User: What surface of the target does this antibody Fv cover? The target is a sequence from bacterial DNA mismatch repair protein MutS.

Target: MSIQDSEEDQIEYPITSEIDLHTFRPNEVSSLLREYIKECRERDILEIRVIHGKGTGTLREGVHRLLDQMHNEVRSYRLGDETSGSWGATLVMLNRL

Starting design: VH: QVQLVQSGAEVKKPGASVKVSCKGSGYRFTRTTVHWVRQAPGQRLEWIGEITPMKNSPKYNQKFKGRVTLTVDISASTAYMELSSLRSEDTAVYYCARSLLFVRTTSFDIWGQGTLVTVSS VL: DVVMTQSPLSLPVTPGEPASISCRSSQSLDLPPGTTALNWYLQKPGQSPQLLIYGASNRASGVPDRFSGSGSGTDFTLKISRVEAEDVGVYYCMQTIQFPFTFGQGTKVEIK

In silico complex, binder last:
Amino acid sequence: MSIQDSEEDQIEYPITSEIDLHTFRPNEVSSLLREYIKECRERDILEIRVIHGKGTGTLREGVHRLLDQMHNEVRSYRLGDETSGSWGATLVMLNRL
Amino acid sequence: QVQLVQSGAEVKKPGASVKVSCKGSGYRFTRTTVHWVRQAPGQRLEWIGEITPMKNSPKYNQKFKGRVTLTVDISASTAYMELSSLRSEDTAVYYCARSLLFVRTTSFDIWGQGTLVTVSS
Amino acid sequence: DVVMTQSPLSLPVTPGEPASISCRSSQSLDLPPGTTALNWYLQKPGQSPQLLIYGASNRASGVPDRFSGSGSGTDFTLKISRVEAEDVGVYYCMQTIQFPFTFGQGTKVEIK
Repeated sequence: MSIQDSEEDQIEYPITSEIDLHTFRPNEVSSLLREYIKECRERDILEIRVIHGKGTGTLREGVHRLLDQMHNEVRSYRLGDETSGSWGATLVMLNRL
Repeated sequence: QVQLVQSGAEVKKPGASVKVSCKGSGYRFTRTTVHWVRQAPGQRLEWIGEITPMKNSPKYNQKFKGRVTLTVDISASTAYMELSSLRSEDTAVYYCARSLLFVRTTSFDIWGQGTLVTVSS
Repeated sequence: DVVMTQSPLSLPVTPGEPASISCRSSQSLDLPPGTTALNWYLQKPGQSPQLLIYGASNRASGVPDRFSGSGSGTDFTLKISRVEAEDVGVYYCMQTIQFPFTFGQGTKVEIK
């Protein structure tokens, strides 16, 4: 157990409470964000920040559409405020497993 | 230990194709993106493209569009770069590198050893 | 494409003395909130590049604390507080704010 688990523990950075999606297209986000949220909930990381950048807002809208569909996983979300860099990120509260 | 091991050097004629492999070991391959970067003699590093195993579409530097194909074999933890219609200007060392998905900052924390591709008549 | 410009391109140094490398981008690399899409790499003679600094100012694992990065927006600096012989090689900045990712020209650091 520890040797196999330590190989995984030794070779990957811990999952952070922030994910940067700014270089992804909206049609690429669904699978990536779903997997990230699943991993976060498994680790009891329930307050996350999804960084989508300032572009045209298309990625932001795609992220929000996905979050709206995830009723079991997502408790609430809001855009970041001026202190967090305005509209460049979405703050997400996740439901506990 | 975490590493990327690339296939060996290649000598090709103009007009041919080359396929370079990049095998990752010691980590979860599907939690990463594999990038390809080349360096012609005496030149700066140049990003070719990336492929994320969790997605079905690679992303390319437009400079190489139509000549580069990036693929992965998840069960073998291996990424491939195929460059077609080779020219002498494609002579370079080709590197693969990884970035981690579920962290805040994109950076290439592990690099392969490089694969020299020589294109000559 | 985002153009990355380094200066100087050649930097002869005396061991034990500080070194400073500038990198400028043709557009802002700020990624709200609080992230900067700028990395530094060192390519030692005959080796692959290795990551030194990510997010403009964060040292990668195993990188000595004599290396430090700073800057935001379009203007970035890598400093080596006391150059050692093992620090020779070519230093590259790279932006990840947008595709294609682009590198600076490189700064060759060598012992004089």

Model: It covers an acidic helical face, neighbouring strands and several loops. The heavy chain meets the target's helix from Glu28 to Glu39, while the light chain sits around target His22, Thr23 and Ile51. Numbering runs sequentially along each chain. Every structure and outcome discussed here is computed, not measured.

User: What does light-chain Gly34 to Asn do?

Model: The mutant scores level with the start, which remains the working design. Neither residue makes steady target contact from this CDR-L1 position, so the added amide finds no lasting partner there.

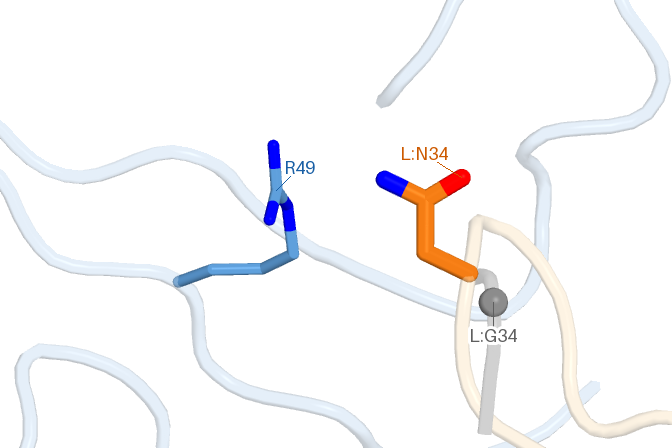
Light-chain Gly34 to Asn near target Arg49, with the old residue gray, the new one orange and the target's residues blue. Each close-up shows one of several predicted models, with close polar atoms joined by dashes; the description keeps to bonds found in a majority of the models.

User: And heavy-chain Lys55 to Leu?

Model: This is predicted to improve binding greatly. In CDR-H2, the lysine lies against target Phe24 and Glu28, forming a salt bridge with the latter. Leucine gives up the bridge but touches both residues and adds target Leu32. A nonpolar side chain probably suits this largely hydrophobic patch better than a charged one.

Elsewhere, heavy-chain Arg28 gains contact with target Tyr13, heavy-chain Lys59 meets target Arg25, and heavy-chain Leu100 shifts from target Tyr13 to Pro14. The mutant becomes the working design.

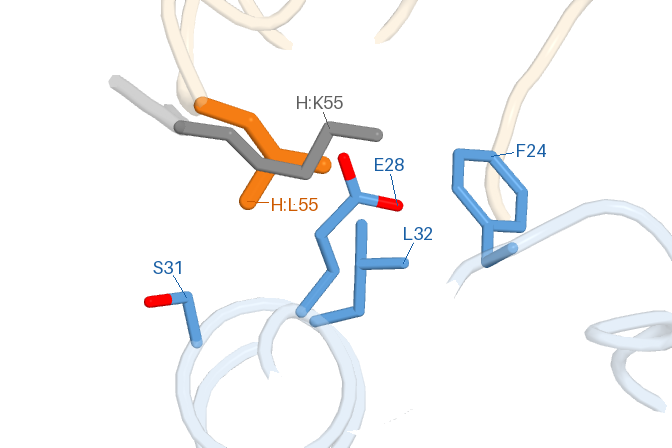
Heavy-chain Lys55 to Leu, with target Phe24, Glu28, Ser31 and Leu32.

User: How does heavy-chain Arg104 to Gly fare?

Model: It is expected to be a stronger binder than the working design. The CDR-H3 arginine rests against target Glu18 and pairs with its charge, whereas glycine keeps only the hydrogen bond between their backbones. Heavy-chain Val103 also loses a backbone hydrogen bond to target Asp20, while light-chain Pro32 gains contact with target Gly88.

These contacts do not readily explain the gain, though a smaller, more flexible residue may let the loop settle with less strain. Gly104 joins Leu55 in the working design's heavy chain.

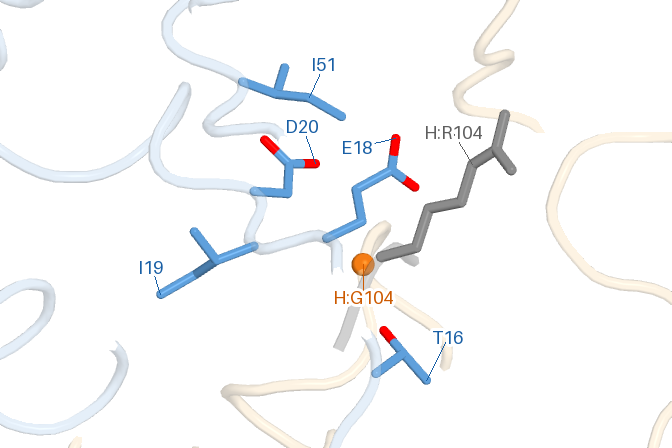
Heavy-chain Arg104 to Gly, with target Thr16, Glu18, Ile19 and Asp20.

User: What about heavy-chain Phe29 to Arg?

Model: The mutation is expected to reduce affinity and is not kept. This CDR-H1 phenylalanine only grazes target Glu8, and arginine merely brushes target Asp5, Glu7 and Asp9. Nearby, heavy-chain Arg28 loses contact with target Tyr13, and heavy-chain Arg31 shifts its packing from target Glu35 to Glu39, approaching the like charge of target Arg43. The ring may therefore help hold the loop in shape.

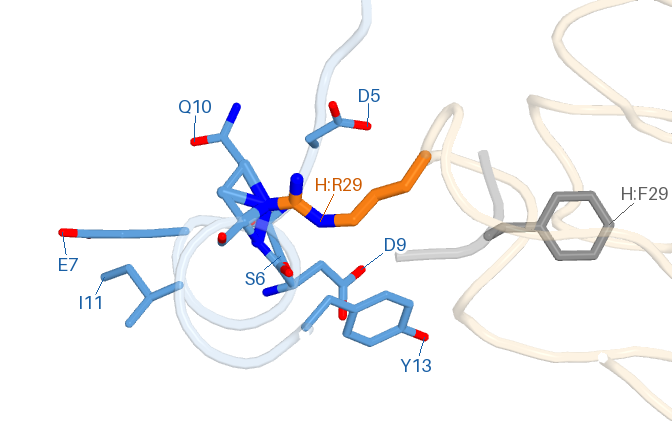
Heavy-chain Phe29 to Arg, with the old binder laid onto the new pose near target Asp5, Glu7 and Asp9.

User: What happens with light-chain Phe101 to Tyr?

Model: Predicted binding is about the same, so phenylalanine stays. Its ring in CDR-L3 sits against target Thr23, which tyrosine touches only lightly. The extra hydroxyl brings no evident benefit.

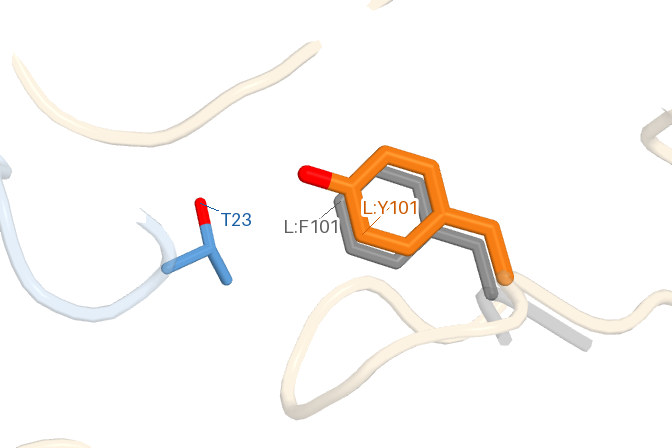
Light-chain Phe101 to Tyr beside target Thr23.

User: And heavy-chain Thr106 to Ile?

Model: It scores alongside the working design and is left out. The CDR-H3 threonine skims target Asp20. Isoleucine also reaches target His22 and Thr23, but apparently too faintly for its added hydrophobic surface to count.

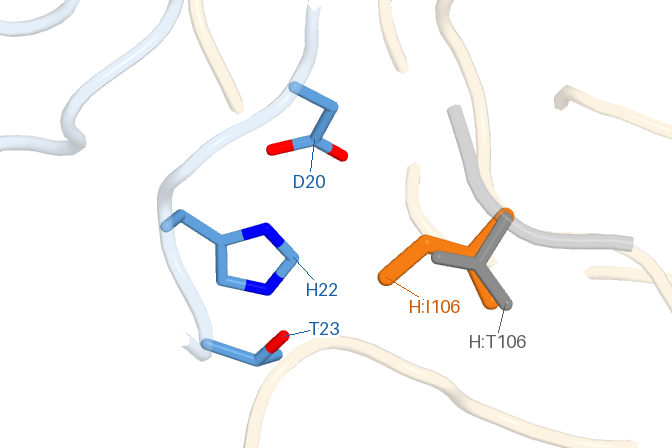
Heavy-chain Thr106 to Ile, with target Asp20, His22 and Thr23.

User: How does heavy-chain Phe102 to Trp compare?

Model: By the model, it is about equally likely to bind. The CDR-H3 phenylalanine nestles among target Ile15, Ile19, Glu35 and Tyr36, with a hydrogen bond from its backbone to that of target Thr16. Tryptophan preserves all this and adds target Tyr13 and Glu39. The site seems to accept a larger aromatic ring without rewarding it, and phenylalanine is retained.

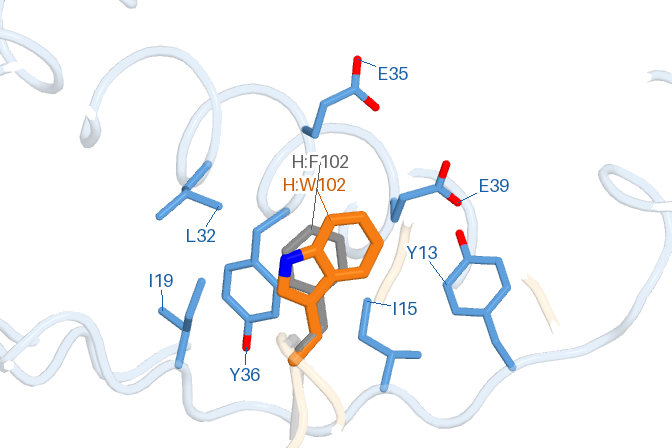
Heavy-chain Phe102 to Trp among target Tyr13, Ile15, Ile19, Glu35, Tyr36 and Glu39.

User: What does light-chain Thr35 to Lys do?

Model: Expected affinity hardly moves, and threonine stays. This CDR-L1 mutation trades contact with target Ile51 for packing and a salt bridge with target Glu18. It also puts a positive charge near target Arg49, so gains and costs may cancel.

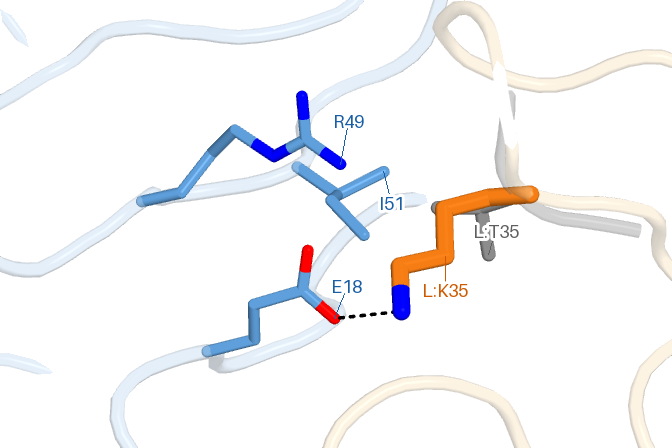
Light-chain Thr35 to Lys, with target Glu18, Arg49 and Ile51.

User: And heavy-chain Ser57 to His?

Model: The mutant scores about the same and is not adopted. Serine in CDR-H2 forms hydrogen bonds with target Arg25 and Glu28. Histidine keeps only the bond to the glutamate, suggesting that the other is dispensable here.

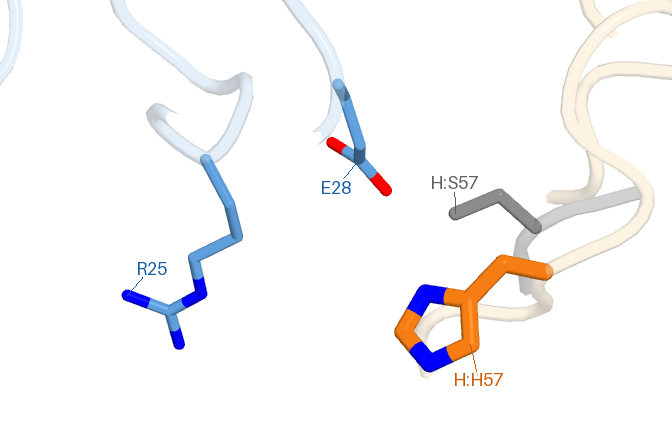
Heavy-chain Ser57 to His beside target Arg25 and Glu28.

User: What about light-chain Leu31 to Tyr?

Model: It is predicted neither to improve nor to impair binding, so leucine remains. From CDR-L1, leucine touches target His22 and Ile51, while tyrosine holds only the histidine. Elsewhere, heavy-chain Thr52 picks up target Phe24 and light-chain Pro33 picks up target Ser86, but heavy-chain Arg28 and Met54 lose packing against target Asp9 and Glu35, respectively. The bulkier ring seems simply to redistribute contacts.

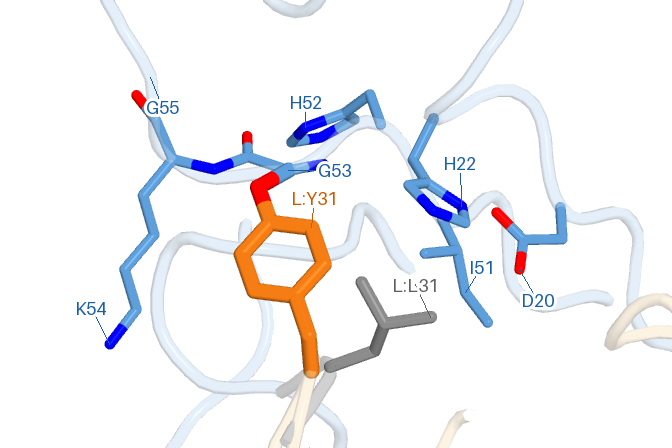
Light-chain Leu31 to Tyr, with target Asp20, His22 and Ile51.

User: How does heavy-chain Met54 to Ala fare?

Model: It is expected to bind about as strongly. The CDR-H2 methionine lies across target Ser31, Leu32 and Glu35, and alanine has no persistent target contact. Methionine stays, although its packing on the helix apparently contributes little.

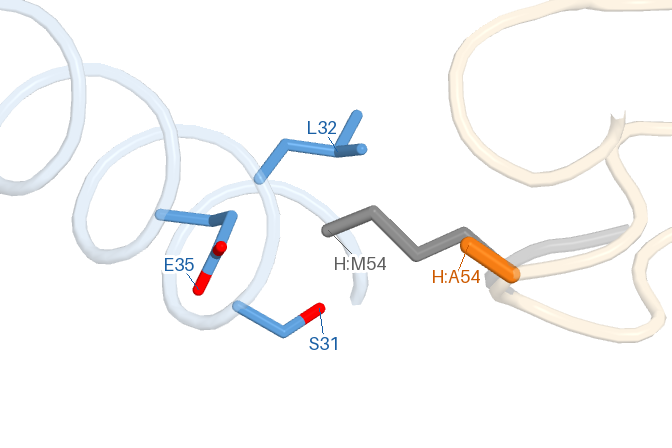
Heavy-chain Met54 to Ala, with target Ser31, Leu32 and Glu35.

User: And heavy-chain Tyr27 to Ile?

Model: This scores on a par with the working design, which is unchanged. Both side chains only brush target Glu8 and Ile11 from CDR-H1, so swapping a ring for a branched chain alters little at the interface.

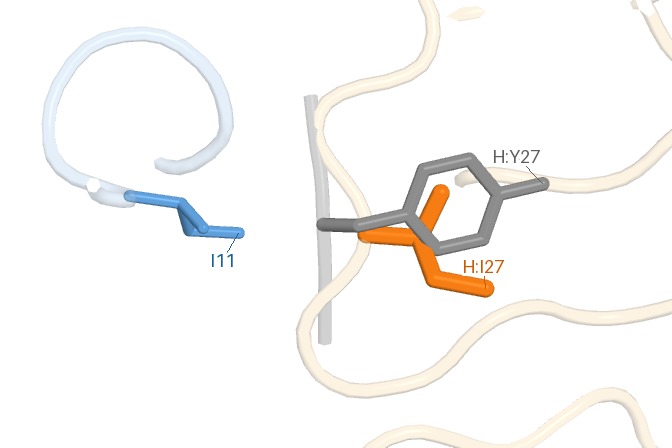
Heavy-chain Tyr27 to Ile near target Ile11.

User: What happens with heavy-chain Phe102 to Ile?

Model: It is predicted to impair binding severely and is rejected. Isoleucine still touches target Ile15, Ile19 and Tyr36, but loses target Glu35 and the backbone hydrogen bond to target Thr16. The losses spread: heavy-chain Met54 parts from target Glu35, heavy-chain Ser57 from target Arg25, and heavy-chain Leu100 from target Pro14, although heavy-chain Lys59 gains a hydrogen bond to the backbone of target Thr23.

Since tryptophan is tolerated here, hydrophobicity alone seems insufficient. A broad aromatic ring probably fills the site and positions the CDR-H3 backbone in a way the shorter, branched isoleucine cannot.

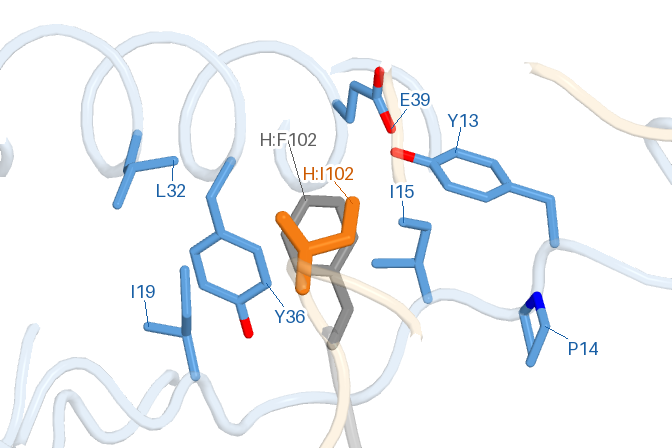
Heavy-chain Phe102 to Ile among target Ile15, Ile19, Leu32 and Tyr36.

User: What does heavy-chain Pro58 to Ala do?

Model: Modelled affinity is essentially unchanged, and proline stays. Either residue just grazes target Arg25, and the mutant loses packing between heavy-chain Arg28 and target Asp9. CDR-H2 does not appear to depend on proline's rigidity here.

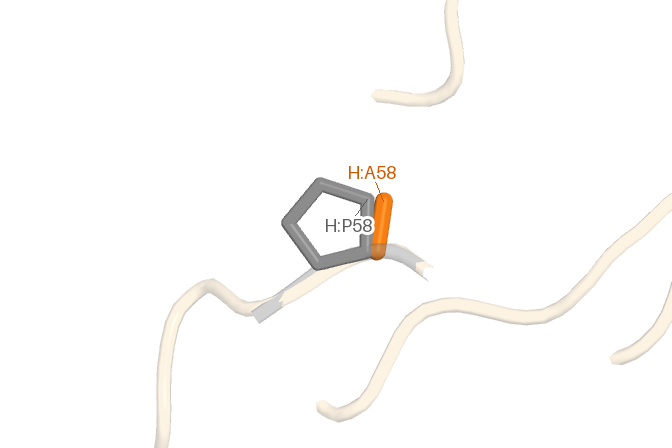
A close-up of heavy-chain Pro58 to Ala.

User: And heavy-chain Arg31 to Gly?

Model: The model finds it no more or less likely to bind, so arginine is kept. In CDR-H1 it forms salt bridges with target Glu35 and Glu39 and both packs against and hydrogen-bonds to target Tyr13. Glycine scarcely reaches that tyrosine. However, heavy-chain Arg28 leaves target Asp9 and takes over both bridges, which plausibly masks the loss.

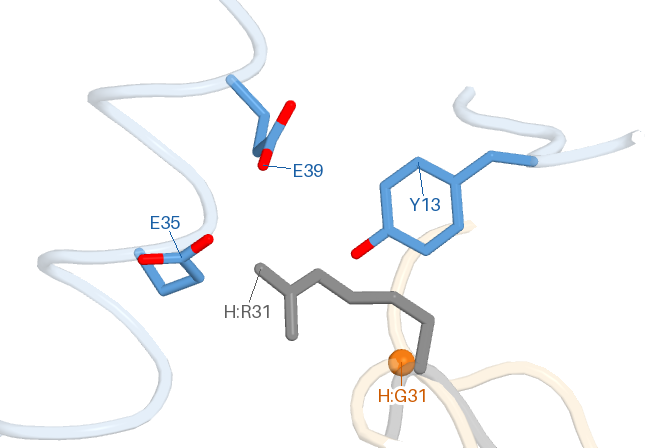
Heavy-chain Arg31 to Gly, with target Tyr13, Glu35 and Glu39.

User: How does light-chain Ile97 to Asn compare?

Model: It scores much like the working design and is not carried forward. This CDR-L3 position holds target His22 through a backbone hydrogen bond that survives the swap, which may be why the side chain matters little. Light-chain Pro32 also gains contact with target Trp87.

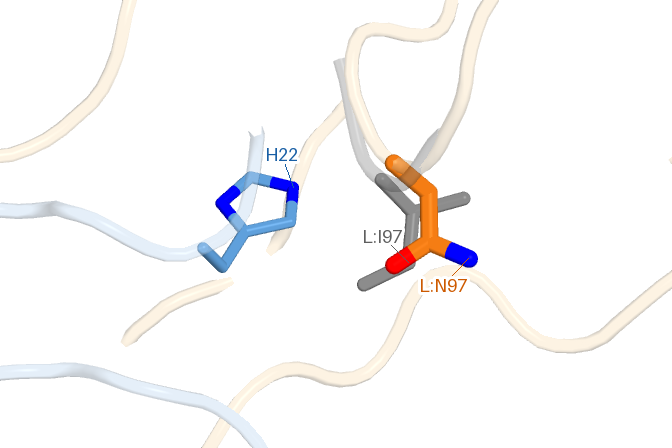
Light-chain Ile97 to Asn beside target His22.

User: What about light-chain Gln98 to His?

Model: No real change in binding is predicted, and glutamine stays. It makes only glancing contact with target His22 from CDR-L3, so little is given up when histidine makes no steady contact.

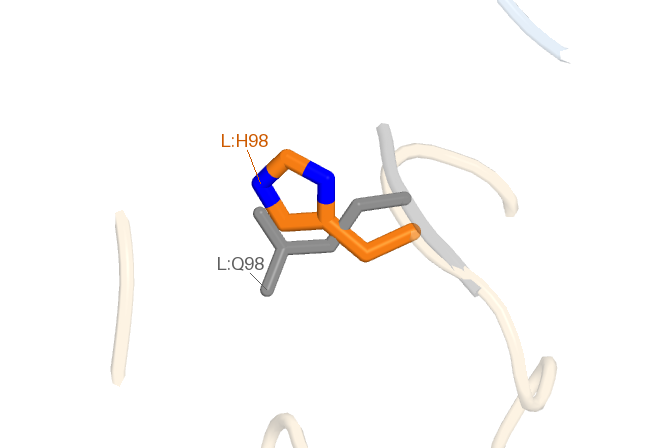
A close-up of light-chain Gln98 to His.

User: Which design comes out best overall?

Model: The one combining heavy-chain Lys55 to Leu and Arg104 to Gly. It scores far above the start, and its interface is predicted with confidence.

Final design: VH: QVQLVQSGAEVKKPGASVKVSCKGSGYRFTRTTVHWVRQAPGQRLEWIGEITPMLNSPKYNQKFKGRVTLTVDISASTAYMELSSLRSEDTAVYYCARSLLFVGTTSFDIWGQGTLVTVSS VL: DVVMTQSPLSLPVTPGEPASISCRSSQSLDLPPGTTALNWYLQKPGQSPQLLIYGASNRASGVPDRFSGSGSGTDFTLKISRVEAEDVGVYYCMQTIQFPFTFGQGTKVEIK

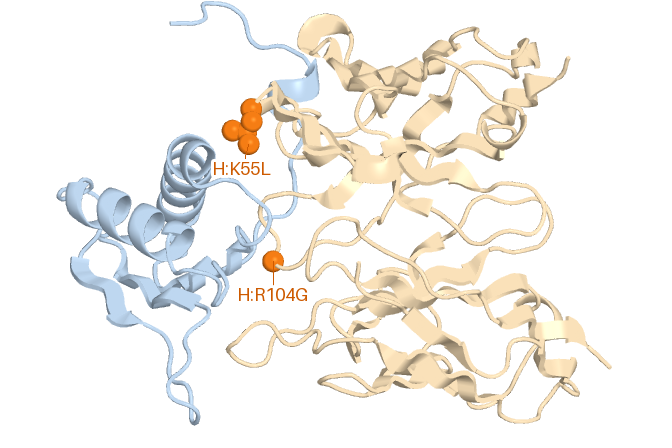
The whole final complex, with the target pale blue, the binder pale orange and the mutated heavy-chain positions 55 and 104 as orange spheres.

User: What does this target want from a binder?

Model: The predictions favor an aromatic ring at heavy-chain 102 against target Ile15, Ile19 and Tyr36, and nonpolar leucine at heavy-chain 55 against target Phe24 and Leu32. At heavy-chain 104 they prefer glycine to arginine, with the backbone bond to target Glu18 intact. A CDR-H1 arginine pairs with target Glu35 and Glu39, apparently from either heavy-chain 28 or 31. The light chain covers target His22, Thr23 and Ile51 through packing and backbone hydrogen bonds, and tolerates each mutation tried.

The predictions argue against isoleucine at heavy-chain 102, arginine in place of phenylalanine at heavy-chain 29, and lysine at heavy-chain 55. Acidic as this surface is, they favor well-fitted nonpolar packing and backbone pairing over simply adding salt bridges.